The binder, a nanobody, covers a surface of a bacteriophage head decoration protein formed by a helix near the C-terminus, the loop and strand that follow it, and a neighbouring loop. All complexes described here are models, and the binding outcomes are predictions drawn from them, not measurements.

Target sequence: MTSKETFTHYQPLGNSDPAHTATAPGGLSAKAPAMTPLMLDTSTRKLVAWDGTTDGAAVGILAVDADQTSTTLTYYKSGTFRYEDVLWPEAASDETKKRTAFAGTAISIV

Starting nanobody sequence: EVQLVESGGGLVQAGGSLRLSCVASGIILEYHKIAWYRQPPGNERDWVATIVDKYTVYADSVKGRFTVSRDNAKNTLYLQMNSLEPEDTATYYCWDANLEIWGQGTLVTVSS

Predicted structure:
Amino acid sequence: MTSKETFTHYQPLGNSDPAHTATAPGGLSAKAPAMTPLMLDTSTRKLVAWDGTTDGAAVGILAVDADQTSTTLTYYKSGTFRYEDVLWPEAASDETKKRTAFAGTAISIV
Amino acid sequence: EVQLVESGGGLVQAGGSLRLSCVASGIILEYHKIAWYRQPPGNERDWVATIVDKYTVYADSVKGRFTVSRDNAKNTLYLQMNSLEPEDTATYYCWDANLEIWGQGTLVTVSS
Repeated sequence: MTSKETFTHYQPLGNSDPAHTATAPGGLSAKAPAMTPLMLDTSTRKLVAWDGTTDGAAVGILAVDADQTSTTLTYYKSGTFRYEDVLWPEAASDETKKRTAFAGTAISIV
Repeated sequence: EVQLVESGGGLVQAGGSLRLSCVASGIILEYHKIAWYRQPPGNERDWVATIVDKYTVYADSVKGRFTVSRDNAKNTLYLQMNSLEPEDTATYYCWDANLEIWGQGTLVTVSS
């Protein structure tokens, strides 16, 4: 990886910040539309849909539709997203869990 | 210049407690998403806990033992670590998610 990102300004919490994308190996078991939360499968280290139950496990948001044949996934690793725009899994138990799903990332849910 | 400076690390016996501090300058901590990470010797950085708005979220490995709090008047984030185990040995960093900047870290060593 060769990237060094330089930002020229500060943004307070709650302001829009630029979304950044990345790619990583894909391990989807089914078709997933853009805006699906993603996590890393602990055994394969490939991106899969977030299970909706593991606290803070979401690592990104799928940027383009993908499926089980997609060997790489393009996803947002940072940025500010509206809660209603994210395609939350049915297993996600409550709004607080969803709003904190990306706790260990540069993604903000507003 | 924005800086995050961790302190409070040291040597502690298993079962003991430590409180780490992360003092911020150049930002108002209350308005930022701030996380604690740790890097065990020879390993990758692992997420520990995050504070954003009024929410705190913890990795499963530390739930019930670690608590994050914030003192807005001192612009300082704390990590209270209880019931420490040897596997908690690591350099602990605070990280500003909005700016993607790291502090320099503070070493915690937990002996058996």

Residues are numbered sequentially along each chain, not by an antibody scheme. At the start, binder Lys33 in CDR1 hydrogen-bonds to the backbone of target Phe102, Thr105 and Ile107, while framework Tyr37 bonds to that of target Gly104. CDR2 lies against the helix, CDR3 meets the loop after it, and framework Lys63 forms a salt bridge with target Asp55. Every swap is made in the binder, and each step is compared with the parent, the best design up to that point.

Step 1 makes Tyr31Lys + Trp95His + Leu99Tyr. Against the parent, this variant is predicted to bind far more weakly. Of the three original residues, only Trp95 in CDR3 has steady contacts, resting on target Thr105 and Ala106. The variant has no reliable modelled pose. Histidine's smaller, more polar ring may cover that patch poorly, but the three swaps cannot be separated.

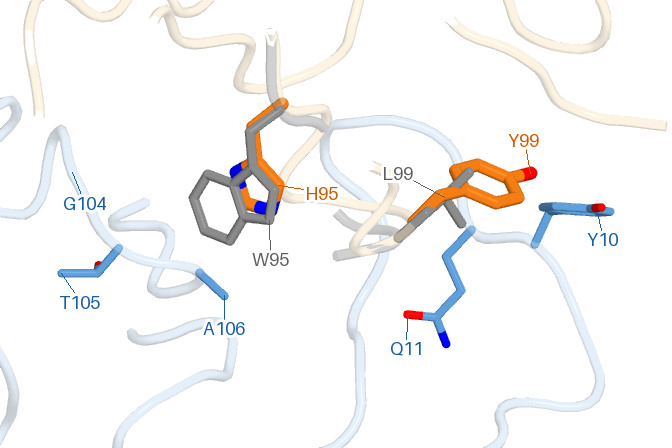
Trp95His and Leu99Tyr, overlaid on the parent's pose near target Thr105 and Ala106, with old side chains in gray, new ones in orange and target residues in blue. Here and below, any dashes link polar atoms that lie close in one sampled model; the discussion ignores those that don't recur across predictions.

Step 2 makes Thr50Ile + Val57Leu + Tyr58Glu, all in CDR2. The predicted outcome relative to the parent is a gain. Ile50 gives up threonine's hydrogen bond to the backbone of target Ala103 but lies against both that alanine and target Thr100. Leu57 keeps target Thr100 and trades Ala103 for Asp55, while Glu58 loses tyrosine's faint contact with the same aspartate. Binder Tyr55 also leaves target Thr100, bonding to Glu95 and leaning on Arg99. Better nonpolar coverage of the helix is a plausible cause, though no one swap can be credited. All three are carried forward.

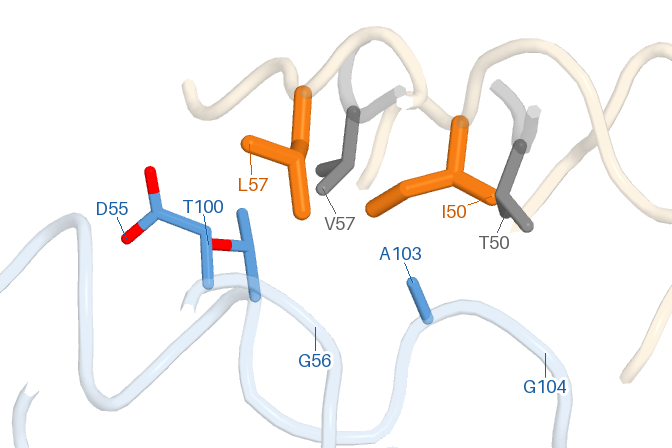
Thr50Ile and Val57Leu beside target Asp55, Thr100 and Ala103.

Step 3, Lys33Arg + Thr56Asn + Glu100Thr, greatly weakens predicted affinity. In the parent, Thr56 grazes the target helix, Glu100 touches target Ala106, and Lys33 makes its three backbone bonds. The variant cannot be placed with confidence. Arginine keeps the charge, but its broad, flat tip may not fit where a compact ammonium group does; the other swaps could also contribute.

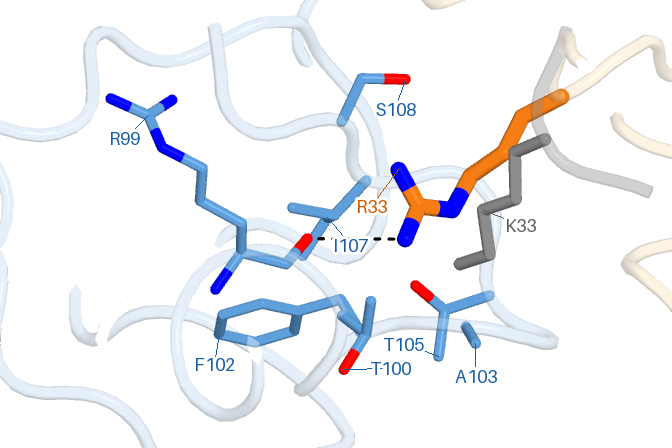
Lys33Arg beside target Phe102, Thr105 and Ile107.

Step 4 introduces Ile50Ser + Val52Tyr + Leu57Phe. Compared with the parent, the variant is expected to bind much more weakly. Serine removes most of the side chain that covers target Thr100 and Ala103, while rings replace Leu57 and Val52, the latter only brushing target Arg99. With no dependable pose, a gap and crowding along the helix are both possible explanations.

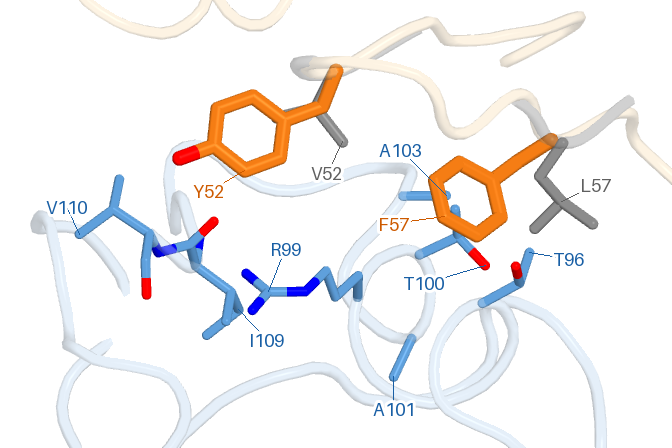
Val52Tyr and Leu57Phe, overlaid on the parent's pose near target Arg99, Thr100 and Ile109.

For step 5, Lys33His + Tyr55Asp + Leu57Phe, the computed result is a large loss against the parent. Histidine lacks lysine's reach toward the target backbone, and aspartate puts a negative charge where Tyr55 bonds to target Glu95. Leu57's contacts with target Asp55 and Thr100 are also at stake. Any of these could account for the absence of a convincing complex.

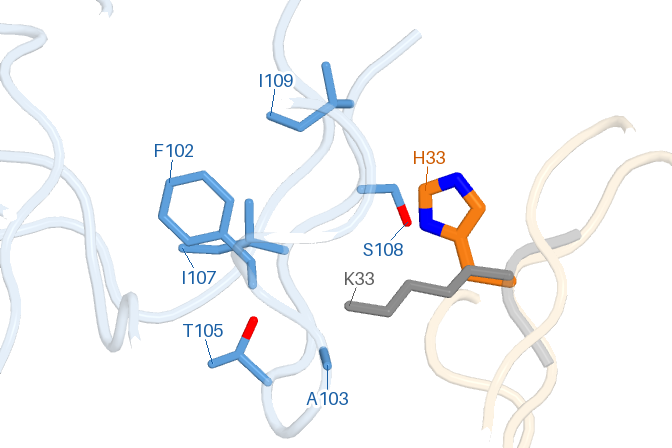
Lys33His, overlaid on the parent's pose near target Phe102, Thr105 and Ile107.

Step 6, Lys33Leu + Trp95Met + Glu100Tyr, sharply lowers predicted affinity. Leucine's side chain cannot donate any of Lys33's hydrogen bonds, and the other swaps alter both residues resting on target Ala106. No trustworthy pose emerges. Losing the backbone bonds is a likely contributor, but it is not tested alone.

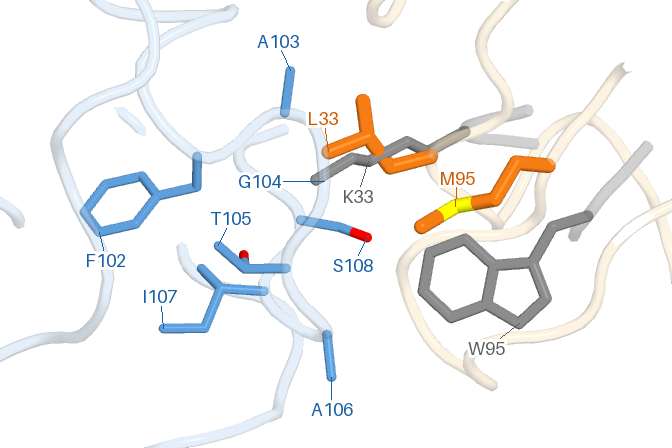
Lys33Leu and Trp95Met beside the target segment from Phe102 to Ser108.

Step 7 makes only Ile50Leu. Set against the parent, this variant is predicted to bind far less tightly. Ile50 sits on target Thr100 and Ala103, yet its isomer yields no reliable pose. Isoleucine and the starting threonine both branch at the beta carbon, which suggests that shape close to the backbone matters more here than hydrophobicity alone.

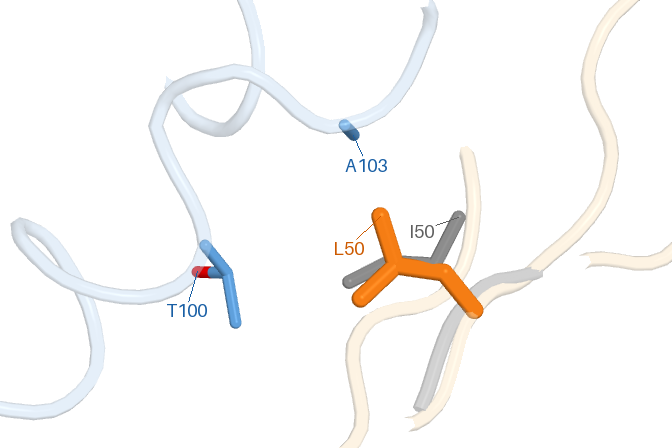
Ile50Leu, overlaid on the parent's pose near target Thr100 and Ala103.

In step 8, Ile34Met, the predicted outcome is an improvement on the parent. Neither residue makes a steady target contact, so the contacts do not explain it. This CDR1 position usually faces the nanobody core, and methionine might adjust the support for neighbouring Lys33. Met34 is carried forward.

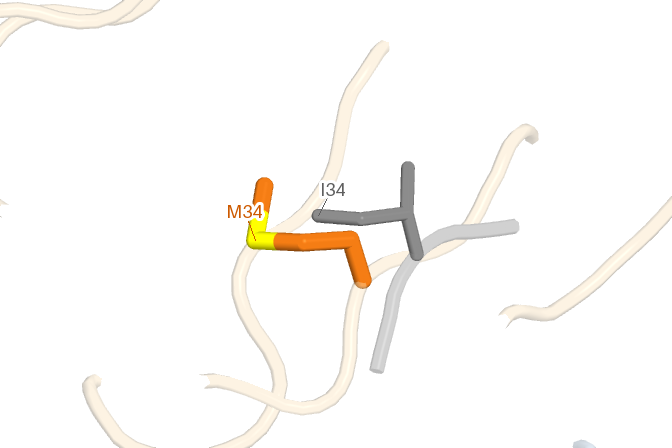
Ile34Met, with no target residue close enough to be drawn.

Step 9, Leu57Val, strongly reduces predicted affinity. Leu57 spans target Asp55 and Thr100, and the shorter valine leaves the binder without a well-defined pose. Valine does support a pose in the starting design, so the preference for leucine probably depends on other swaps made since, perhaps those at binder positions 50 and 58.

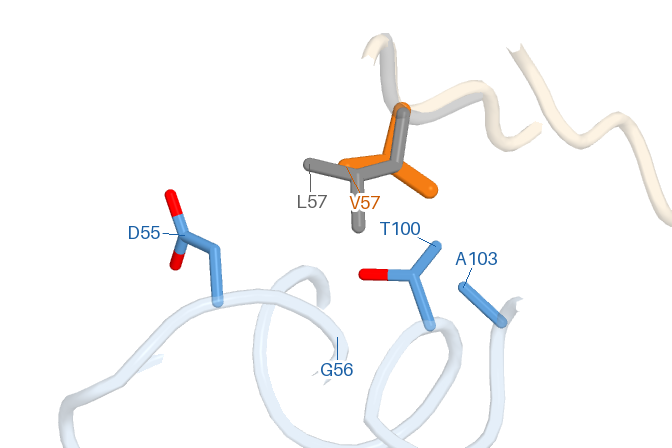
Leu57Val, overlaid on the parent's pose near target Asp55 and Thr100.

Step 10 makes Glu100Arg in CDR3. Next to the parent, the variant is expected to bind far more weakly. Glu100's only steady contact is with target Ala106, and the variant cannot be positioned reliably. The swap reverses the charge and lengthens the side chain, but no salt bridge to the target is lost, so the contacts leave the size of the effect unexplained.

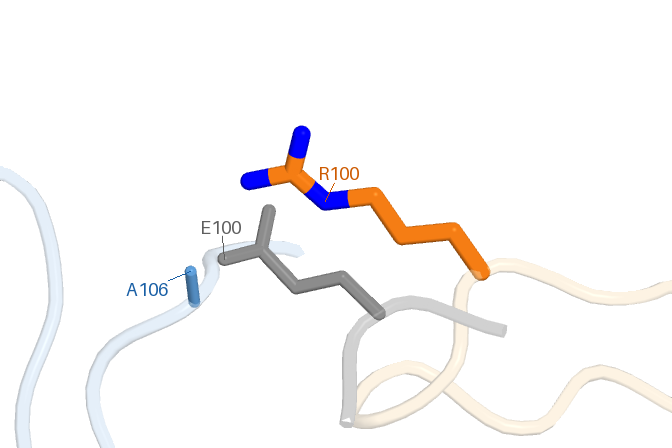
Glu100Arg beside target Ala106.

For step 11, Trp95Leu, the modelled outcome is a large loss relative to the parent. The indole ring lies across target Thr105 and Ala106, whereas leucine gives no credible pose. This single swap suggests that the loop needs a broad, flat partner, consistent with the earlier combinations containing histidine or methionine here.

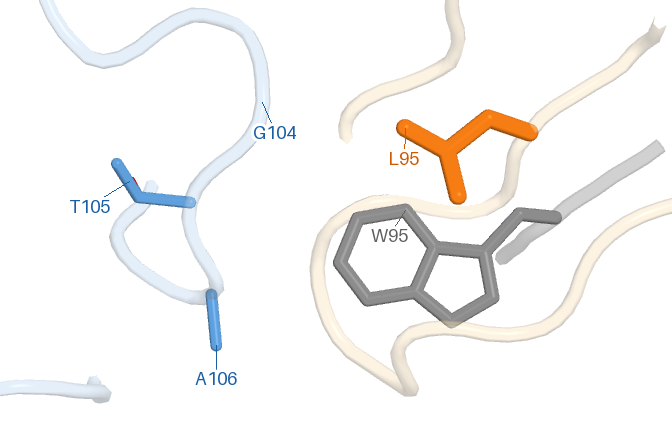
Trp95Leu beside target Gly104, Thr105 and Ala106.

Step 12, Leu57His, greatly weakens predicted affinity. A rigid, polar ring replaces the aliphatic contact with target Asp55 and Thr100, and the pose becomes uncertain. Histidine could in principle bond to the aspartate, but the result suggests that leucine's shape and nonpolar surface suit this site better.

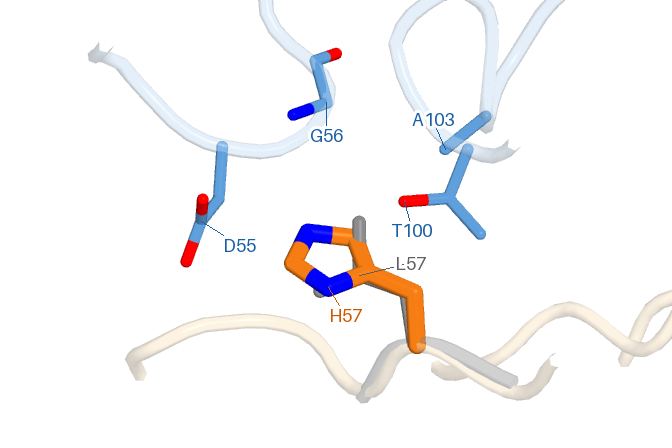
Leu57His, overlaid on the parent's pose near target Asp55, Gly56 and Thr100.

Step 13 makes Asn98Tyr in CDR3. Against the parent, this variant is predicted to bind more tightly. Asn98 grazes target Ser16, Asp17, Thr80 and Ser108, and Tyr98 just as lightly meets target Asn15, Asp17 and Thr80. The larger ring may cover the rim of the site better, although no firm new contact accounts for the gain. Tyr98 is carried forward.

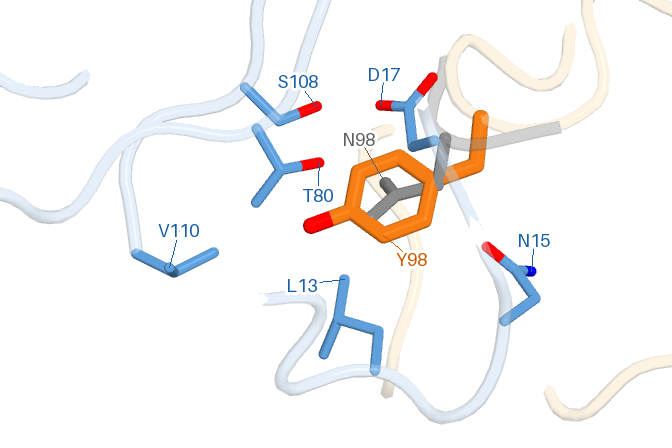
Asn98Tyr beside target Asn15, Asp17, Thr80 and Ser108.

In step 14, Tyr31Val, the predicted outcome is a loss against the parent. Tyr31 in CDR1 has no steady target contact, while valine settles against target Leu13. However, binder Tyr37 loses its bond to the backbone of target Gly104, and binder Glu100 leaves target Ala106. The new peripheral contact apparently does not repay these central losses.

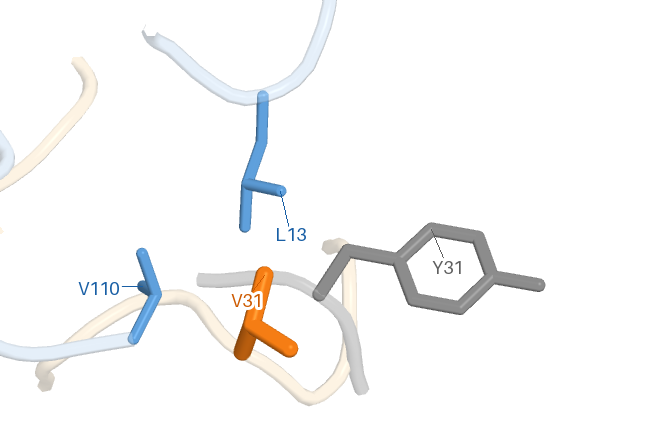
Tyr31Val beside target Leu13 and Val110.

Step 15 makes Leu57Val in the parent that now carries Tyr98, and predicted affinity falls steeply. As in step 9, shortening the residue between target Asp55 and Thr100 leaves no dependable pose. The change in CDR3 does not appear to relax the preference for leucine.

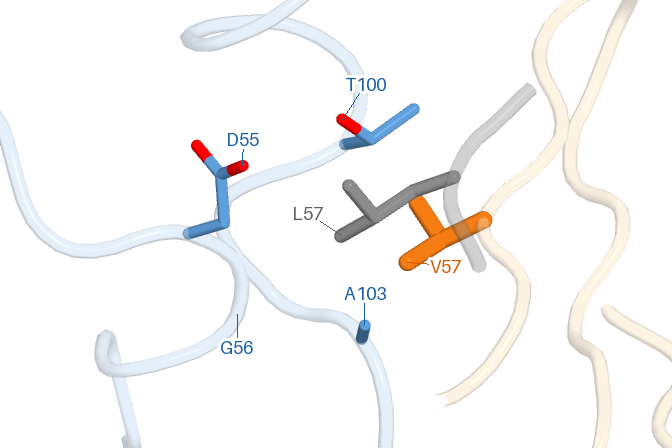
Leu57Val beside target Asp55, Thr100 and Ala103.

Step 16 introduces Tyr31Phe + Tyr55Asn + Leu57Phe. Compared with the parent, the variant is expected to bind much more weakly. In this parent, Tyr55 hydrogen-bonds to target Glu95 and Arg99 and lies against both, as well as Thr96. Asparagine is probably too short to do the same, and phenylalanine may crowd Leu57's site. The variant has no reliable pose, and the individual effects remain unresolved.

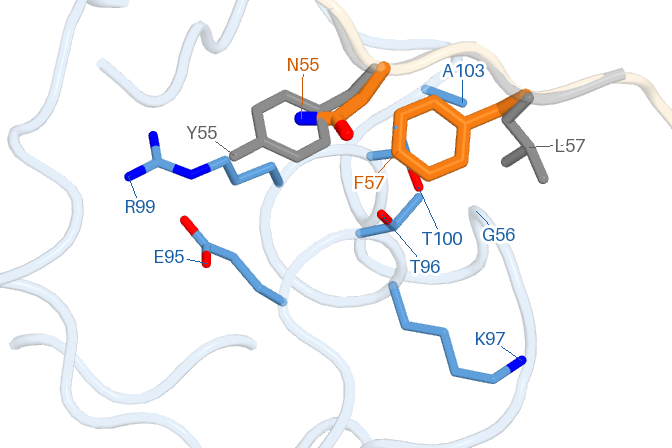
Tyr55Asn and Leu57Phe, overlaid on the parent's pose near target Glu95, Thr96, Arg99 and Thr100.

For step 17, His32Tyr, the computed result relative to the parent is a loss. His32 in CDR1 has no steady target contact, whereas tyrosine reaches target Thr80 and Val110, and the pose shifts. The backbone of binder Lys33 gains a bond to target Ser108, but the residue loses contact with target Ala103. Binder Tyr37 and Tyr55 also lose their bonds to target Gly104 and Arg99, respectively. The larger ring seems to draw the binder away from a better arrangement.

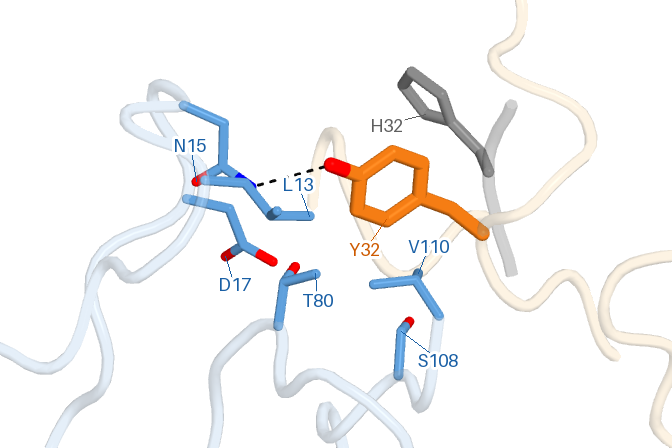
His32Tyr beside target Thr80, Ser108 and Val110.

Step 18, Val52Tyr, sharply lowers predicted affinity. Val52 in CDR2 only skims target Arg99 and Ile109; tyrosine lies against that isoleucine and hydrogen-bonds to its backbone. Binder Tyr55, meanwhile, no longer nestles against target Glu95. This modest exchange does not explain so large a drop, though the added bulk may strain the fit beside the helix.

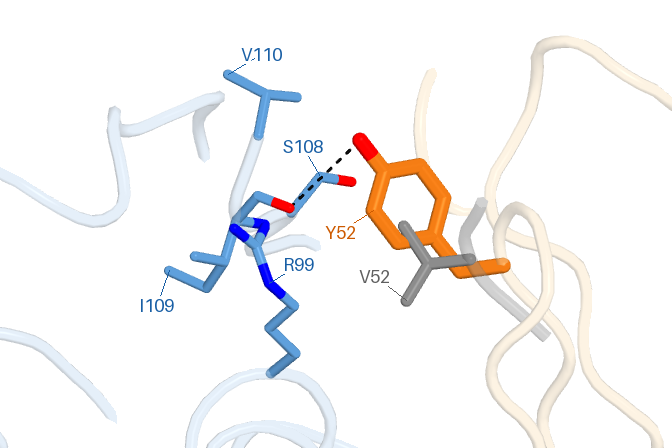
Val52Tyr beside target Arg99 and Ile109.

The best design overall is that of step 13, carrying Ile34Met + Thr50Ile + Val57Leu + Tyr58Glu + Asn98Tyr. It is predicted to bind far better than the starting design, with moderate confidence in the modelled interface.

Final nanobody sequence: EVQLVESGGGLVQAGGSLRLSCVASGIILEYHKMAWYRQPPGNERDWVAIIVDKYTLEADSVKGRFTVSRDNAKNTLYLQMNSLEPEDTATYYCWDAYLEIWGQGTLVTVSS

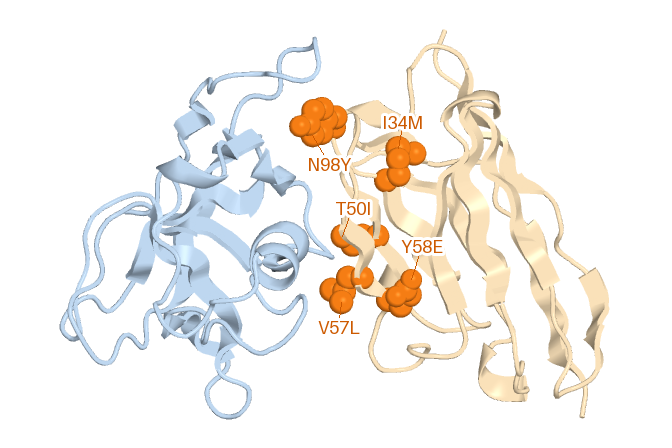
The whole final complex, with the target in pale blue, the binder in pale orange and side chains that differ from the start as orange spheres.

The predictions favor a binder that grips the target backbone from Phe102 to Ile107. Binder Lys33 supplies three hydrogen bonds there and Tyr37 a fourth, while Trp47 covers target Ala103 and Gly104. The broad ring of binder Trp95 suits target Thr105 and Ala106, with Glu100 beside it. Along the helix, the models prefer beta-branched Ile50, aliphatic Leu57 and a tyrosine at binder position 55 that reaches target Glu95 and Arg99. Binder Lys63 pairs with target Asp55. The case for Lys33 and Tyr55 rests on contacts and combined swaps, and that for Tyr37, Trp47 and Lys63 on contacts alone. Met34 and Tyr98 are favored despite little or no direct contact.

In the binder, the predictions argue against leucine at 50 or 95, valine or a ring at 57 in the revised CDR2, arginine at 100, and tyrosine at 52. They also disfavor new contacts at the edge of the site, such as those of Val31 and Tyr32, when these come at the cost of bonds at its centre.